Client: My target is bacterial S-adenosylmethionine decarboxylase proenzyme: MKALGRQLVVELWGCERNLNEPEEIRRALQEAVDRANATGLDIQVHTFNPHGVSGVAVIAESHISLHTWPELEYVALDVFTCGDKAIPEAAVEVFRELFRPQRVEVLEIKRGIQL

My starting nanobody is: EVQLVESGGGLVQPGGSLRLSCAASGFTSDDTSAYWVRQAPGKGLEWVATISDDGDNTYYVDSVKGRFTISRDNAKKSLYLQMNSLRAEDTAVYYCARYDYDDDSGSYIRIYQYYRGQGTLVTVSS

The two are predicted to dock like this:
Amino acid sequence: MKALGRQLVVELWGCERNLNEPEEIRRALQEAVDRANATGLDIQVHTFNPHGVSGVAVIAESHISLHTWPELEYVALDVFTCGDKAIPEAAVEVFRELFRPQRVEVLEIKRGIQL
Amino acid sequence: EVQLVESGGGLVQPGGSLRLSCAASGFTSDDTSAYWVRQAPGKGLEWVATISDDGDNTYYVDSVKGRFTISRDNAKKSLYLQMNSLRAEDTAVYYCARYDYDDDSGSYIRIYQYYRGQGTLVTVSS
Repeated sequence: MKALGRQLVVELWGCERNLNEPEEIRRALQEAVDRANATGLDIQVHTFNPHGVSGVAVIAESHISLHTWPELEYVALDVFTCGDKAIPEAAVEVFRELFRPQRVEVLEIKRGIQL
Repeated sequence: EVQLVESGGGLVQPGGSLRLSCAASGFTSDDTSAYWVRQAPGKGLEWVATISDDGDNTYYVDSVKGRFTISRDNAKKSLYLQMNSLRAEDTAVYYCARYDYDDDSGSYIRIYQYYRGQGTLVTVSS
């Protein structure tokens, strides 16, 4: 049974650094697209008061997105890729390096399964 | 019981070569994408190379392109890193890493676990 896409839903808890660093997060989104073997179309990063960052990389037929809660040391990360050549797990490793979480939980949801 | 065991590290002169091996055991999932990462003294982890689950696609950090080759043998559950033209800045502990996943709760969902070995030391010095 073949899915159209693979979506990794990722929890990063106990993050040590960079949760409120929009330029580091933008760079990491580009790196994540590259390491996942995806084709990047656009990257948008938004900061909030008093803190927190949301970021999205739009990639061909999918996306990588994240939201940070510096006050909770928590990042919610989505890595959605389509096609047989993509390696979405590799994108998660970029954010392990960036945020240095103490605990990471990764759940894959297969999208577009025709039953 | 899930293990990743690296071997093949050692002391080598600049310009030399080493071949690292990683033996996987106890994994329940099919073969997954796999990685080499390294940690130089006093530095954080640096990604070195990625290989796809079937071995058909490889990716490298720019500093090692043309010098290092990642490969795998899925029948032997082994991952390799051929390192040529070694430089002093390649000195690091090298780790292999991959995910395992638990049984699906149906056909839609996988829960992943990340594993990284204990590492093998590569020292490049005259």

What is the site like?

Consultant: It spans helices, loops and strands. Structures and binding effects here are computed, not measured, and numbering is sequential along each chain. The binder's CDR3 pairs backbone to backbone with target strand residues V106, E108 and K110, and reaches the helix bearing E89, E93 and R96. CDR2 meets target N37 and I87.

Client: With the start as our reference, what should S33P plus Y112L do?

Consultant: They are expected to improve binding, so this becomes the reference. Binder L112 gives up hydrogen bonds to target R6 and E108, but keeps the backbone bond to V106 and reaches hydrophobic L8. Binder P33 settles against target I87, and binder Y101 gains a hydrogen bond to target E89. Better nonpolar packing at either position may be responsible.

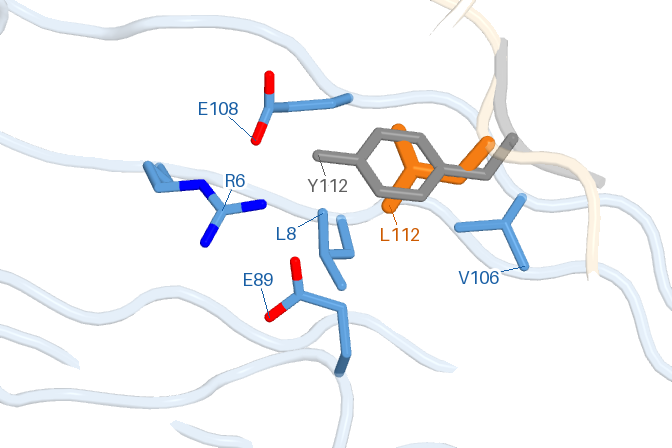
Y112L beside target R6, L8, V106 and E108, with the old side chain gray, the new orange and target residues blue. Throughout, dashed lines are the polar contacts of just the one model drawn; the text counts only contacts that most of the models share.

Client: How does D56I with L112N change binding?

Consultant: It sharply erodes predicted binding, and the reference stays. No reliable pose emerges, though polar asparagine may be ill suited to target L8 and V106.

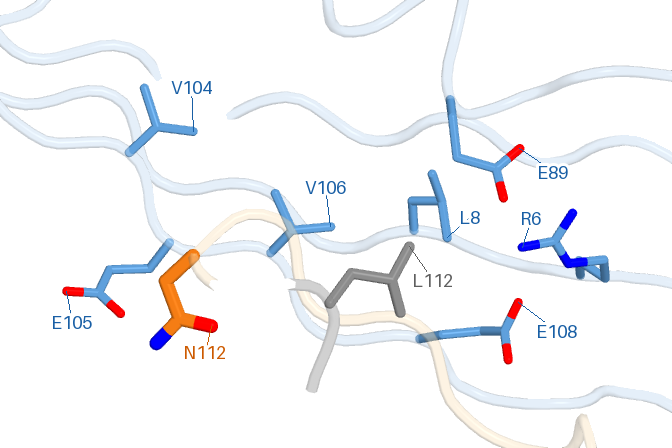
L112N, laid onto the earlier pose, near target L8, E89 and V106.

Client: Does Y35L with Y101W gain or lose affinity?

Consultant: It loses predicted affinity. Binder residue 35 shifts from target A90 to E93, tryptophan drops the hydrogen bond to target E89, and binder L112 leaves target L8 and E89. Any of these could contribute.

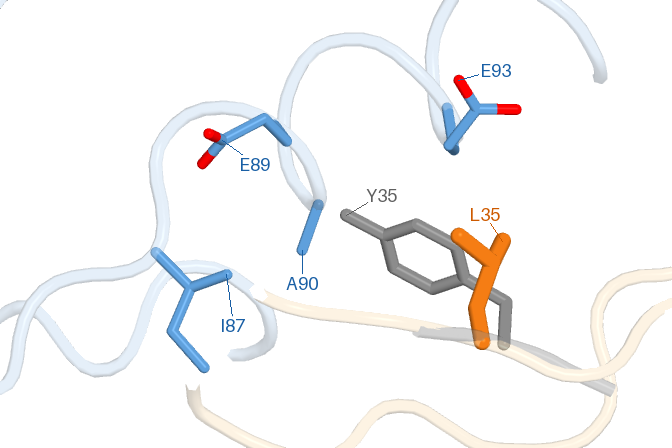
Y35L near target A90 and E93.

Client: What is expected of D56E?

Consultant: Predicted binding is about unchanged, so it is not kept. The longer side chain turns a marginal contact with target K85 into a salt bridge, which apparently adds little.

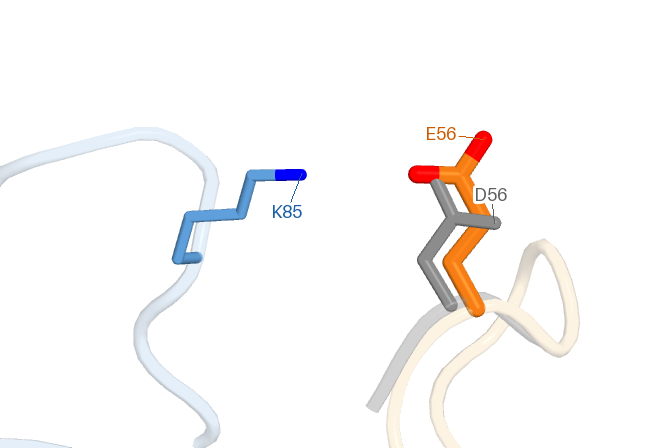
D56E beside target K85.

Client: How does L112P affect binding?

Consultant: It greatly weakens modelled binding. Proline touches target V106 and L107 but loses L8 and E89. Lacking an amide hydrogen, it also cannot donate the backbone bond to target V106, which likely undermines strand pairing.

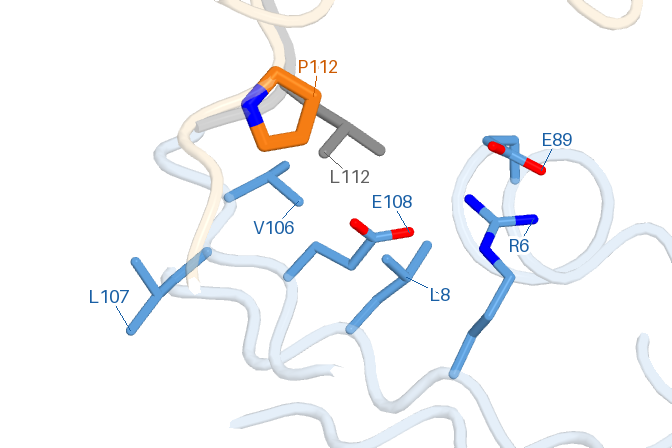
L112P near target L8, E89, V106 and L107.

Client: Does N57V raise or lower affinity?

Consultant: It raises predicted affinity and becomes the reference. Asparagine only grazes target K85, whereas valine rests against N37 and I87. Its compact, nonpolar shape seems to suit that patch.

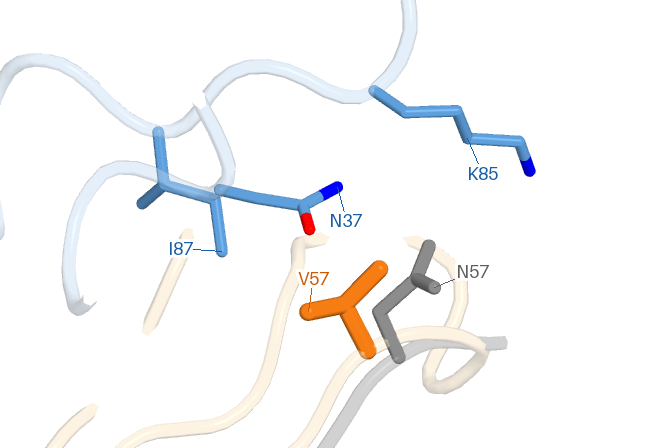
N57V near target N37, K85 and I87.

Client: What is the outlook for D56Y, Y99F, Y101N and I109H together?

Consultant: Much weaker binding is predicted. Binder Y56 loses the salt bridge to target K85. Without a hydroxyl, binder F99 loses hydrogen bonds to target E93 and R96, while the shorter N101 misses target E89. Binder residue 109 moves from target L107 to target I109. The polar losses look costly, but no single substitution can be blamed.

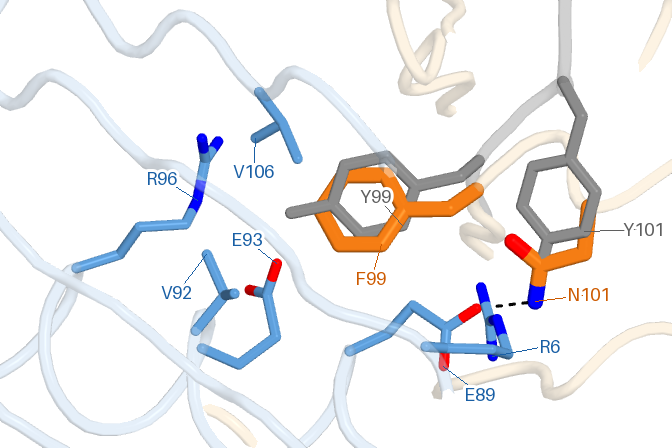
Y99F and Y101N near target E89, E93 and R96.

Client: What do D56S and G106N do to binding?

Consultant: They leave predicted binding about as is, and neither is kept. Serine gives up the bridge to target K85, again suggesting it is dispensable. Asparagine loses only a faint contact with target M1.

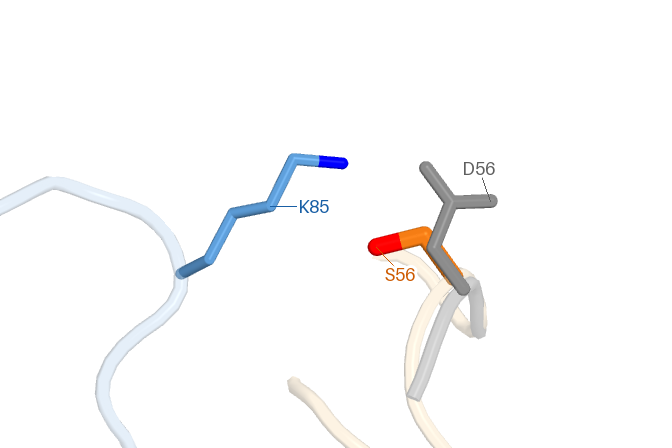
D56S beside target K85.

Client: Does Y101M with Y114A gain or lose affinity?

Consultant: It loses much of its computed affinity. Methionine drops the hydrogen bond to target E89, and alanine no longer reaches E93 and R96. Binder Y99 also loses its bond to target R96, so the two removed rings may help organize the helix contacts.

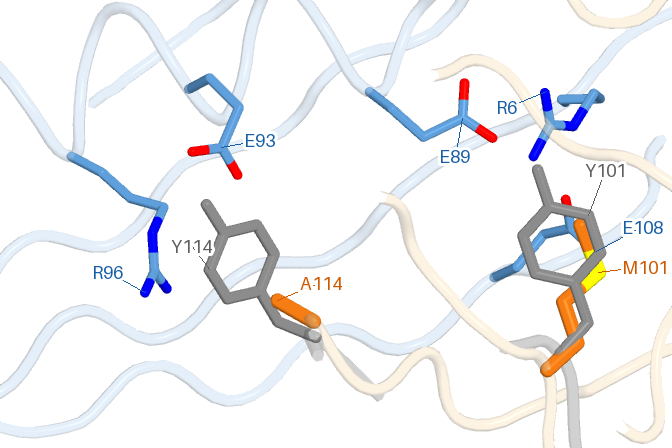
Y101M and Y114A near target E89, E93 and R96.

Client: What should I expect from S52N with S107G?

Consultant: Improved binding is predicted, making this design the reference. Binder N52 lies against target I87, as serine does. Binder G107 trades a slight touch on target M1 for a backbone hydrogen bond to K110. Glycine's flexibility may permit this, though the substitutions' effects are not separated.

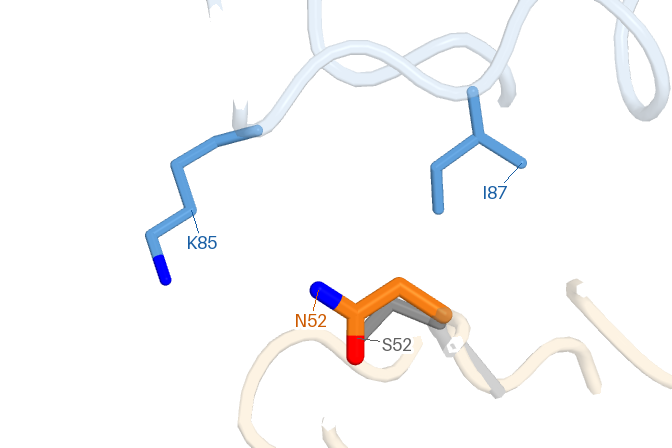
S52N near target K85 and I87.

Client: How does Y99F with G107L alter binding?

Consultant: It erodes predicted binding. Phenylalanine again forfeits hydrogen bonds to target E93 and R96. Leucine contacts target M1 and I113 but loses the bond to K110, and that packing apparently fails to compensate.

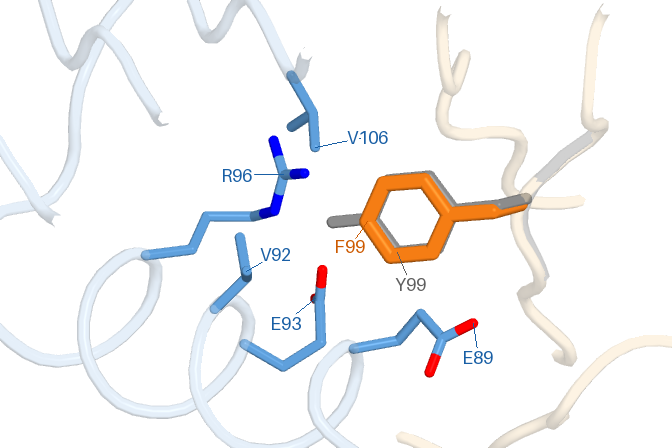
Y99F near target E89, E93 and R96.

Client: Does affinity rise or fall with A34S and I111P?

Consultant: It is predicted to fall. Binder residue 34 has no stable target contact either way. Proline sits more firmly on target L107, but binder G107 loses target K110 and binder L112 loses target L8, suggesting a distorted CDR3.

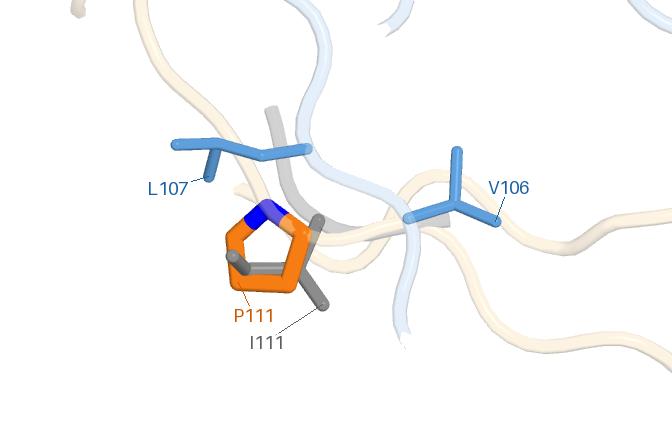
I111P beside target V106 and L107.

Client: What is the expected outcome of Y114H?

Consultant: Binding is expected to be about unchanged, so tyrosine stays. Histidine loses contact with target E93 but still leans on R96, so a smaller ring may suffice.

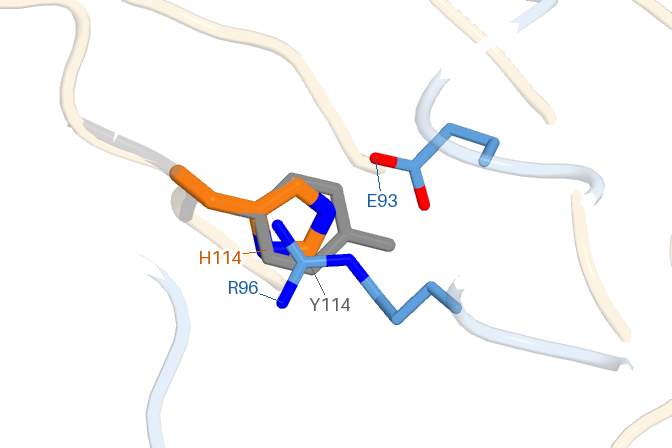
Y114H near target E93 and R96.

Client: How does Y101R change binding?

Consultant: It weakens modelled binding. Arginine exchanges the hydrogen bond to target E89 for a salt bridge with E108, but approaches positively charged R6. Binder G107 also loses its bond to target K110. Repulsion and lost bonds plausibly outweigh the bridge.

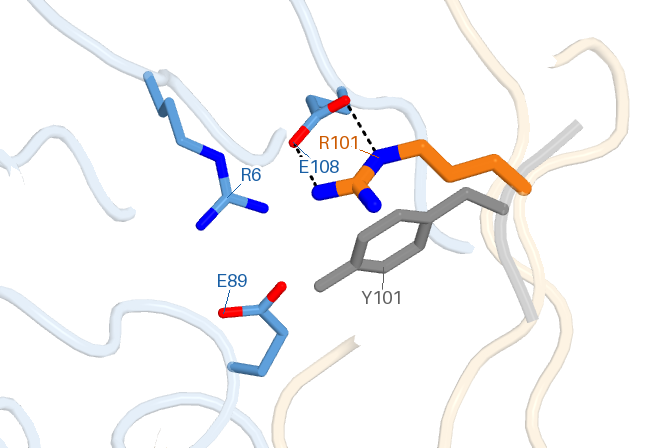
Y101R near target R6, E89 and E108.

Client: Does D103P with G106R gain or lose affinity?

Consultant: It loses heavily in predicted affinity. Faint contacts with target K110 and M1 vanish, along with binder G107's backbone bond. These hardly explain so large a drop, though adding proline and removing glycine might reshape the loop.

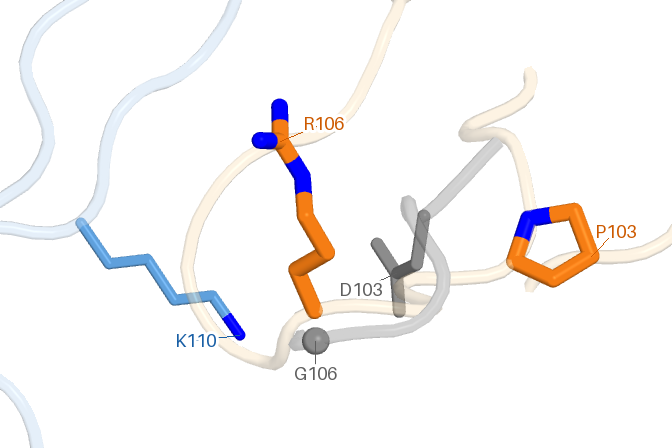
G106R and D103P near target K110.

Client: What is expected from V57N?

Consultant: Greatly diminished binding is predicted. This reversal replaces valine's packing against target N37, K85 and I87 with a glancing contact on K85. Binder D56 loses its salt bridge and binder Y59 loses target D34, so valine may help seat CDR2.

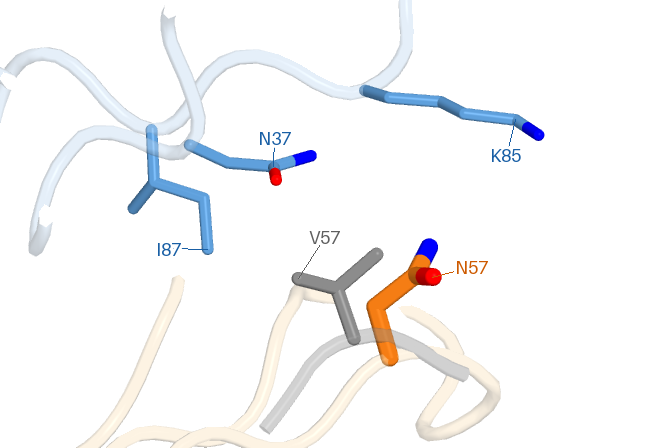
V57N near target N37, K85 and I87.

Client: How do Y35T, G106W, Y108R and I111L together affect binding?

Consultant: They boost predicted binding, giving a new reference, but the contacts do not explain why. Threonine gives up target A90 and E93, tryptophan finds no lasting partner, and leucine only skims V106. Binder R108 keeps tyrosine's backbone bond to target K110 and its packing against I113.

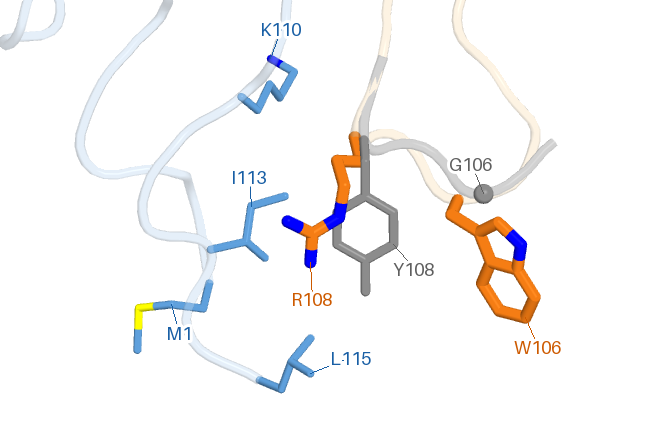
Y108R and G106W near target M1, K110 and I113.

Client: Which design is best overall?

Consultant: That one, predicted to bind far better than the start. It carries S33P, Y35T, S52N, N57V, G106W, S107G, Y108R, I111L and Y112L: EVQLVESGGGLVQPGGSLRLSCAASGFTSDDTPATWVRQAPGKGLEWVATINDDGDVTYYVDSVKGRFTISRDNAKKSLYLQMNSLRAEDTAVYYCARYDYDDDSWGRIRLLQYYRGQGTLVTVSS

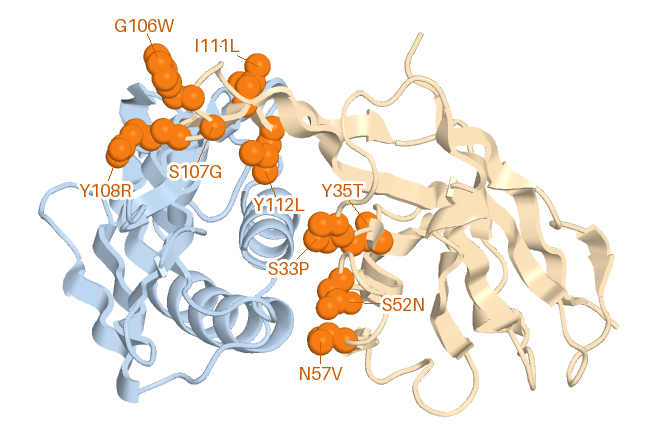
The final complex, with the target pale blue, the binder pale orange and side chains that differ from the start as orange spheres.

Client: So what does this target want from a binder?

Consultant: The predictions favor backbone pairing from binder positions 108, 110 and 112 to target K110, E108 and V106. Leucine at binder 112 adds hydrophobic contact with target L8, and glycine at binder 107 allows another backbone bond.

Around target I87, they favor compact nonpolar packing. Binder V57 has the clearest support, since it is changed alone in both directions, and binder P33, T50 and N52 share that patch.

Along the helix bearing target E89, E93 and R96, they favor hydrogen-bonding tyrosines at binder 99 and 101, plus a ring, tyrosine or histidine, at 114. A salt bridge from binder 56 appears optional.

They disfavor binder proline at 112, asparagine at 57 and arginine at 101. Designs with proline at 103 or 111, asparagine at 112, phenylalanine at 99 or alanine at 114 also fare worse, though each carries other substitutions, so those warnings are less certain.